User: Here are a bacterial DUF4442 domain-containing protein and a nanobody designed against it.

Target: MNKTQWGTTLKLWAFAWWKIPLIAWVSPKLLFLDNQRAVIKIALPRRTKNHLHSMYFGALCVGADITGGIHMMHFLSAQLGKVSFAFKDFSAEFIRRPEADVYFTCEDGPLIEATLKNAALSKERENVLVNIIATTPSLSALDPVARFTLTLSVKYK

Starting nanobody: QVQLVESGGGVVQPGRSLRLSCAASGFTFSTSMMGWYRQAPGKQRELVASINIPFDVINYADSVKGRFTISRDNSKNTMYLQMNSLKPEDTAVYYCAKAQLTRGGLVRYWGQGTQVTVSS

Here is the predicted structure of the unmutated complex.
């Protein structure tokens, strides 16, 4: 890495710690991102565990938040400075104890993209409700541990 | 339209092997969460093995661990279950399943099932 890349990398790390330190603490990994879906993994080390040897529900909420947000940002890309972007609401259903690494999946990419296109044309605030499913595939790939819904809100400036 | 078609079931003697196949269509196979379930007469349907295909994360029920192997071939859109050292307790209808995230939650799609009978 040259000095310019090093400086940019340090600015990104400082920005992450300054803006959202809880996200850095949870240490989410982006496993997959395209126009259809986003997948985030949060490992189950001590710092994400509760007293029942399961992932703390706050870390689950962070995982869901990041997964929906990064999928929205995927479509915005260079347009981030041109939009007002926020979450309006958030709901969670905790189904079973997450006793292994948790994978968060959003498959609402096409809906997010359509909403952004509508917002660009209308210049009005547009909302999209997205679903995030949390699973522990090392214990079962087909049995979710949690389900989240988030309303992502965007308006072009 | 999601379609799951199982094949490879049959009648075998204890200790023998069978390989089940699940041919999949109507969805993107390589990014899917899939698995094998079984249902013995008078019992509830139970998970046998599952695979998160894009990341190759595999799980087995304790009762089949070490004897059964789940695998897939993305080029053929096909998931497999290699069943070795079969026991009479493995007698059941075996179902291929796919999990789908919908706006109403996670939904599972099922195949028609294939009978596996292990008898002396």
């Amino acid at each position: 890495m040259n000095k310019t890349q090093w400086g940019t990398t340090l600015k990104l790390w400082a920005f992450a710690w300054w803006k959202i330190p809880l996200i850095a603490w949870v240490s989410p990994k982006l496993l997959f991102l395209d126009n259809q879906r986003a997948v985030i993994k949060i490992a189950l080390p001590r710092r994400t565990k509760n007293h029942l040897h399961s992932m703390y529900f706050g870390a689950l909420c962070v995982g869901a938040d990041i997964t929906g947000g990064i999928h929205m940002m995927h479509f915005l890309s260079a347009q981030l400075g041109k939009v007002s972007f926020a979450f309006k609401d958030f709901s969670a259903e905790f189904i079973r104890r997450p006793e292994a690494d948790v994978y968060f999946t959003c498959e609402d990419g096409p809906l997010i993209e359509a909403t952004l296109k509508n917002a660009a044309l209308s210049k009005e605030r547009e909302n999209v409700l997205v679903n995030i499913i949390a699973t522990t595939p090392s214990l079962s790939a087909l049995d979710p541990v949690a389900r989240f819904t988030l309303t992502l809100s965007v308006k072009y400036k | 339209q999601v379609q799951l078609v199982e094949s490879g079931g049959g009648v075998v003697q204890p200790g023998r092997s069978l390989r089940l196949s699940c041919a999949a269509s109507g969805f993107t196979f390589s990014t899917s969460m899939m698995g094998w379930y079984r249902q013995a007469p008078g019992k509830q349907r139970e998970l046998v093995a599952s695979i998160n295909i894009p990341f190759d994360v595999i799980n087995y029920a304790d009762s089949v661990k070490g004897r059964f192997t789940i695998s897939r071939d993305n080029s053929k859109n096909t998931m497999y279950l290699q069943m070795n050292s079969l026991k009479p307790e493995d007698t059941a209808v075996y179902y291929c399943a796919k999990a789908q995230l919908t706006r109403g939650g996670l939904v599972r799609y099922w195949g028609q099932g294939t009978q596996v009978t292990v008898s002396s």

How does the nanobody sit?

Reply: Every structure and binding outcome here comes from computation, not measurement. The nanobody covers several target strands and the loop from P137 to P144. Its CDR2 rests F55 on the strands, while its M33, Y37, L47, S50 and N59 line the loop. In CDR3, R103 and R108 form salt bridges with target D108 and D143, respectively. Each round is compared with the baseline, the best design so far.

User: Binder F55 lies against target L31, V39 and Y103. Report the expected binding outcome of F55V relative to the baseline.

Reply: Likely much impaired. No reliable pose emerges, but valine is probably too short to cover this hydrophobic patch.

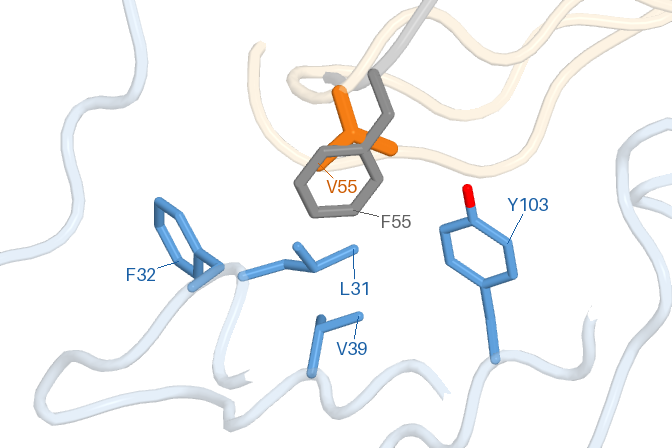
F55V beside target L31, F32, V39 and Y103, with the old side chain gray, the new one orange and target residues blue. Each close-up shows one of several predicted models, with close polar atoms joined by dashes; only those that persist from model to model count as bonds in the text.

User: Binder G35, in CDR1, grazes target L142. N59, in CDR2, touches target S138 and L139 and hydrogen-bonds to the latter's backbone. What would you expect from G35A+N59Y?

Reply: Expect much weaker binding. The variant cannot be placed with confidence. Crowding or a lost hydrogen bond could be responsible, and neither mutation can be blamed alone.

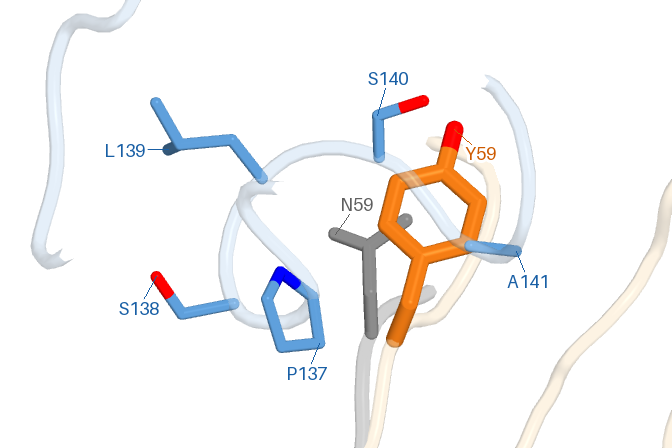
N59Y beside target P137 through A141.

User: Binder L101, in CDR3, contacts target E107, N131 and I133, while F55 covers its hydrophobic patch. Briefly: F55V+L101I and binding?

Reply: Predicted to impair it, with no dependable pose. The drop is smaller than for F55V alone, which suggests that isoleucine offsets some of the damage.

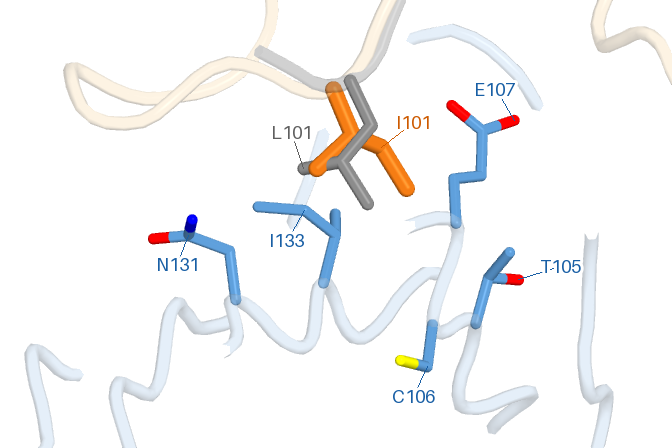
L101I beside target T105, C106, E107, N131 and I133.

User: Return to binder G35, at the edge of target L142. Determine whether binding rises after G35W.

Reply: No, it is predicted to fall steeply. The placement is uncertain, but there may be little room for a side chain so close to the target loop.

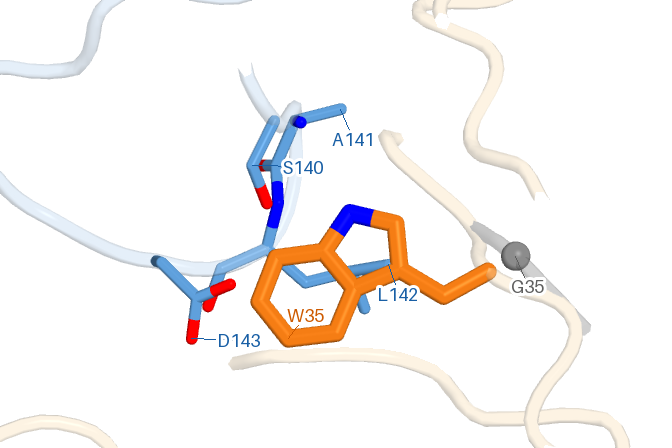
G35W laid onto the baseline's pose, beside target S140 through D143.

User: Binder A99, in CDR3, rests against target L142. How should A99F compare with the baseline?

Reply: Binding is likely far poorer. There is no trustworthy pose to inspect, though a ring plausibly overfills a space that suits a methyl group.

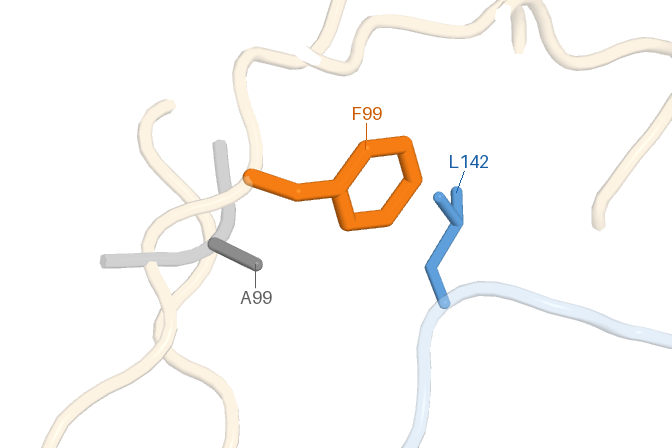
A99F beside target L142.

User: Binder F55 and L101 both sit on the strands, around target Y103 and I133, respectively. What would you expect from F55W+L101F?

Reply: Much weaker binding, probably. No convincing complex forms in the prediction. Either larger ring might lift the nanobody off the strands, but their effects cannot be separated.

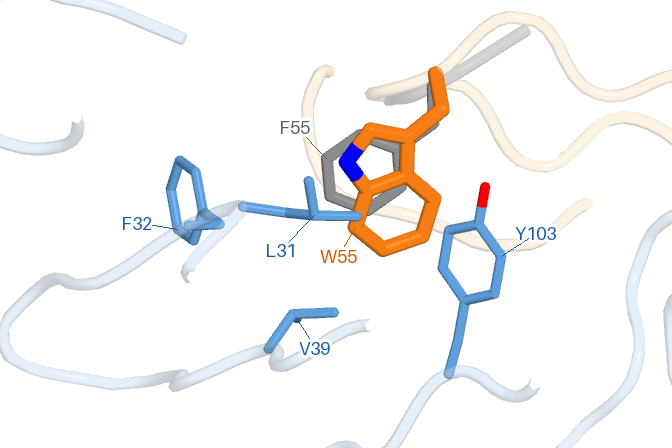
F55W beside target L31, F32, V39 and Y103.

User: Binder S50, in CDR2, touches target A141 and hydrogen-bonds to its backbone. Briefly: S50M and binding?

Reply: Predicted to impair it severely, leaving the pose unresolved. Methionine lacks serine's hydroxyl and is longer, so it presumably gives up the bond and crowds the loop. The starting design remains the baseline.

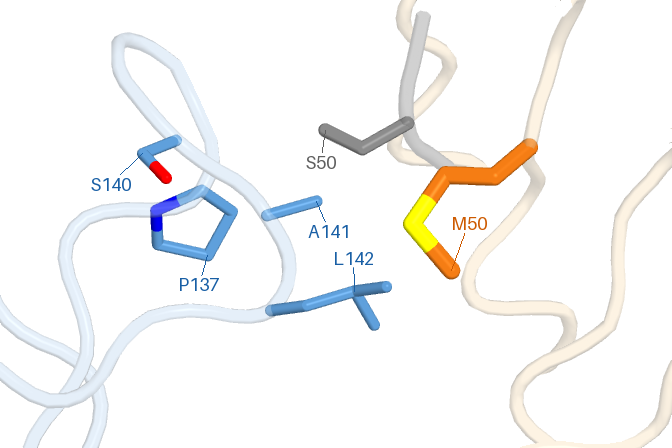
S50M beside target P137, S140, A141 and L142.

User: Binder R108 pairs with target D143 and hydrogen-bonds to the backbone of target L142. Determine whether binding rises after R108K.

Reply: Yes, predicted binding rises. Lysine keeps the salt bridge and trades the backbone bond for packing against L142. Elsewhere, binder T31 gains a hydrogen bond to target R37. The slimmer side chain may fit the loop better while supplying the same charge. R108K joins the baseline.

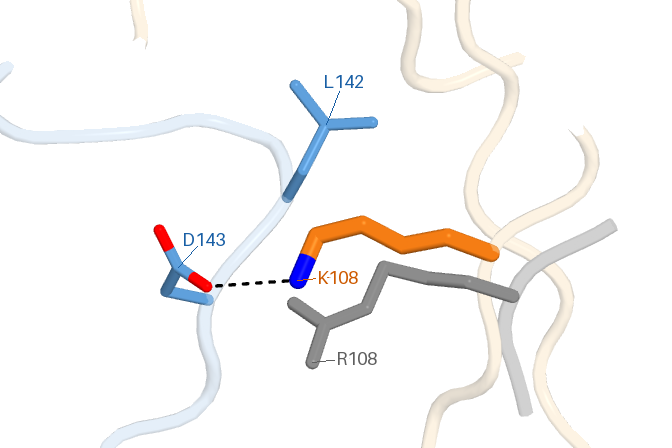
R108K beside target L142 and D143.

User: In this baseline, binder F55 touches target L31, F32, V39 and Y103. Report the expected outcome of F55V here.

Reply: Binding is likely impaired. Valine reaches only L31, supporting the idea that the ring is needed to span the patch. F55 stays.

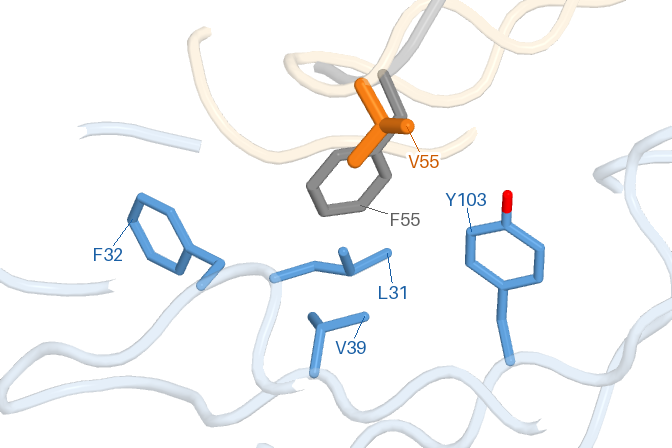
F55V beside target L31, F32, V39 and Y103.

User: Binder L101 now contacts target E107 and I133. What would you expect from L101I alone?

Reply: Expect stronger binding, probably. Isoleucine keeps both contacts and adds target T105. Branching nearer the backbone seems to put the same hydrophobic bulk where the strands can use it. L101I is carried forward with R108K.

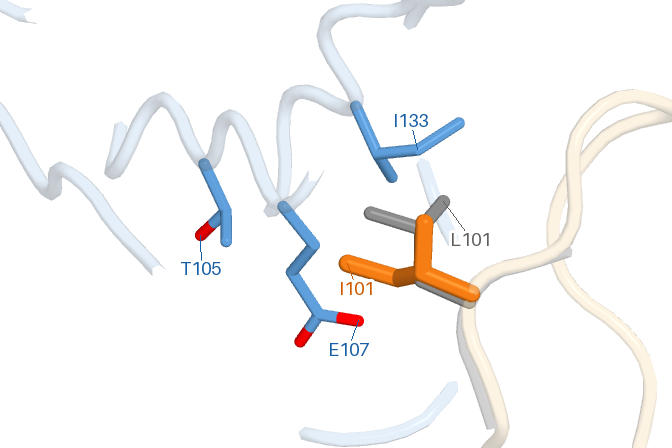
L101I beside target T105, E107 and I133.

User: With both in place, binder F55 still spans target L31, F32, V39 and Y103. Briefly: F55V and binding?

Reply: Predicted to impair it greatly. Valine again retains only L31. Binder T31 picks up contact with target F32 and a backbone hydrogen bond to target R37, and binder Q100 bonds to target E107. These gains apparently cannot replace the ring's packing, so the baseline holds.

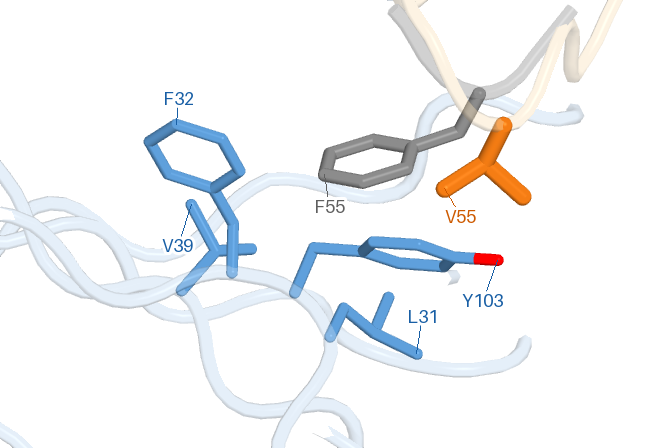
F55V with target L31, F32, V39 and Y103.

User: Binder V57, in CDR2, touches target Y103, P137 and S138. Binder K108 lies along target L142 and pairs with D143. Determine whether binding rises after V57N+K108H.

Reply: No, computed binding falls sharply. Asparagine hydrogen-bonds to Y103 and still touches it and P137, but leaves S138. Histidine bonds to the L142 backbone, giving up the packing and the salt bridge. Binder L106 also loses target I133. Replacing a positive charge with a mostly neutral ring is a plausible cost, though either mutation could contribute. Neither is kept.

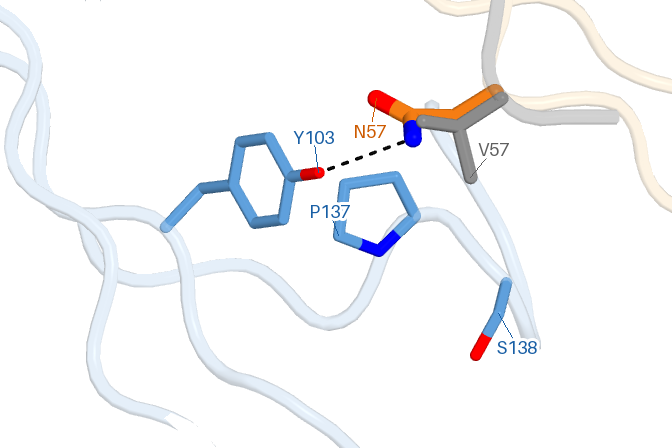
V57N beside target Y103, P137 and S138.

User: Binder F55 and V57 both touch target Y103, one from the hydrophobic patch and the other from beside the loop. Report the expected outcome of F55Y+V57M.

Reply: Binding is likely far below the baseline's. Methionine keeps valine's partners, but tyrosine holds only target L31 and Y103, losing F32 and V39. Binder S50 stops packing against target A141, and binder R103 loses a backbone hydrogen bond to target R147. The added hydroxyl may displace the ring, or the longer methionine may shift the interface. The pair is dropped.

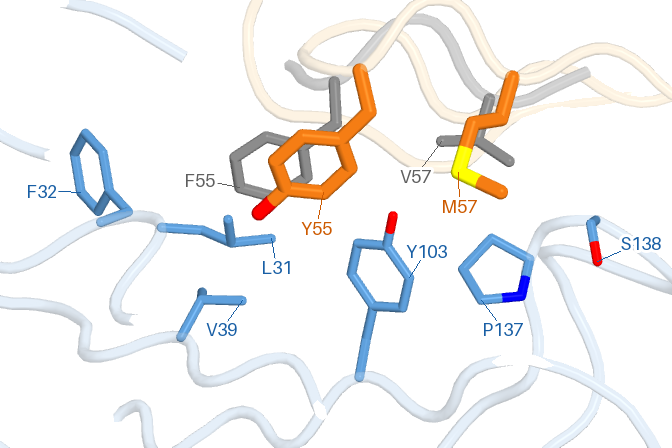
F55Y+V57M beside target L31, F32, V39, Y103, P137 and S138.

User: In CDR3, binder A97 only brushes target L142, and G104 scarcely meets target R147. What would you expect from A97E+G104Q?

Reply: Expect much weaker binding, so the baseline stands. Without a credible pose, contacts cannot explain it. Glutamate might bury a charge, or CDR3 might need glycine's flexibility.

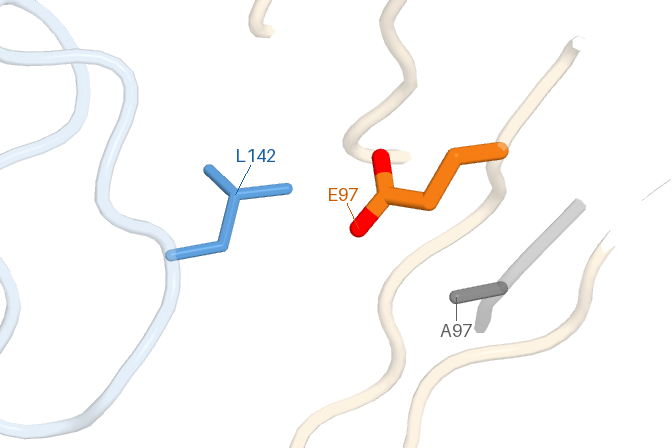
A97E beside target L142.

User: In CDR2, binder N52 touches target P137, while P54 has no lasting target contact. Briefly: N52W+P54L and binding?

Reply: Predicted to improve it. Tryptophan keeps P137 and reaches target V39 and Y103, while leucine meets target F32. Binder V57 gives up target Y103 and S138. Broader hydrophobic coverage around binder F55 probably outweighs that loss, although neither mutation can take the credit alone. Both enter the baseline.

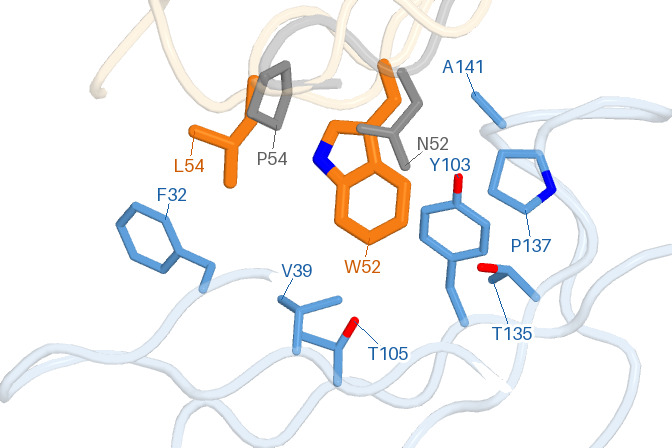
N52W+P54L among target residues including F32, V39, Y103 and P137.

User: Which design comes out best overall?

Reply: The one carrying N52W+P54L+L101I+R108K. It has a confidently modelled interface and is predicted to bind far better than the start.

Its sequence: QVQLVESGGGVVQPGRSLRLSCAASGFTFSTSMMGWYRQAPGKQRELVASIWILFDVINYADSVKGRFTISRDNSKNTMYLQMNSLKPEDTAVYYCAKAQITRGGLVKYWGQGTQVTVSS

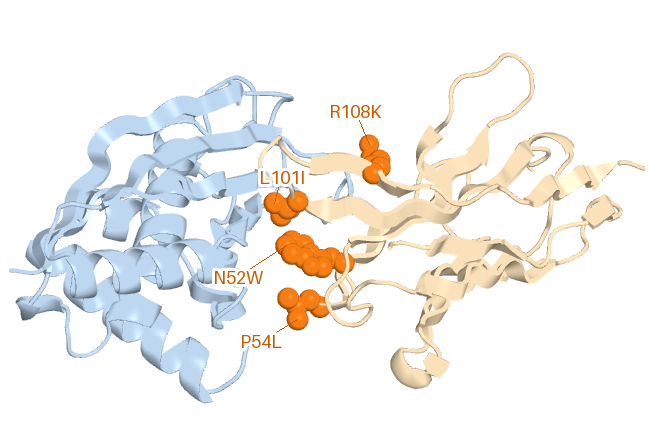
The whole final complex, with the target pale blue, the binder pale orange and side chains that differ from the start as orange spheres.

User: What does this target want from a binder?

Reply: The predictions favor broad hydrophobic cover over target L31, F32, V39 and Y103, supplied by binder F55 together with the W52 and L54 pair. Further across the strands, isoleucine suits binder position 101, against target T105, E107 and I133.

Along the target loop, they favor small residues at binder G35, S50 and A99, and the best design keeps backbone hydrogen bonds from its S50 and N59 to target A141 and L139. Positive side chains meet the target's acids: lysine is preferred at binder 108, facing target D143, while binder R103, which is never varied, pairs with target D108.

The predictions argue against shrinking binder F55 or adding bulk at positions 35, 50 and 99. Tyrosine or tryptophan at 55, phenylalanine at 101 and histidine at 108 also look unpromising, though each appears only alongside another mutation.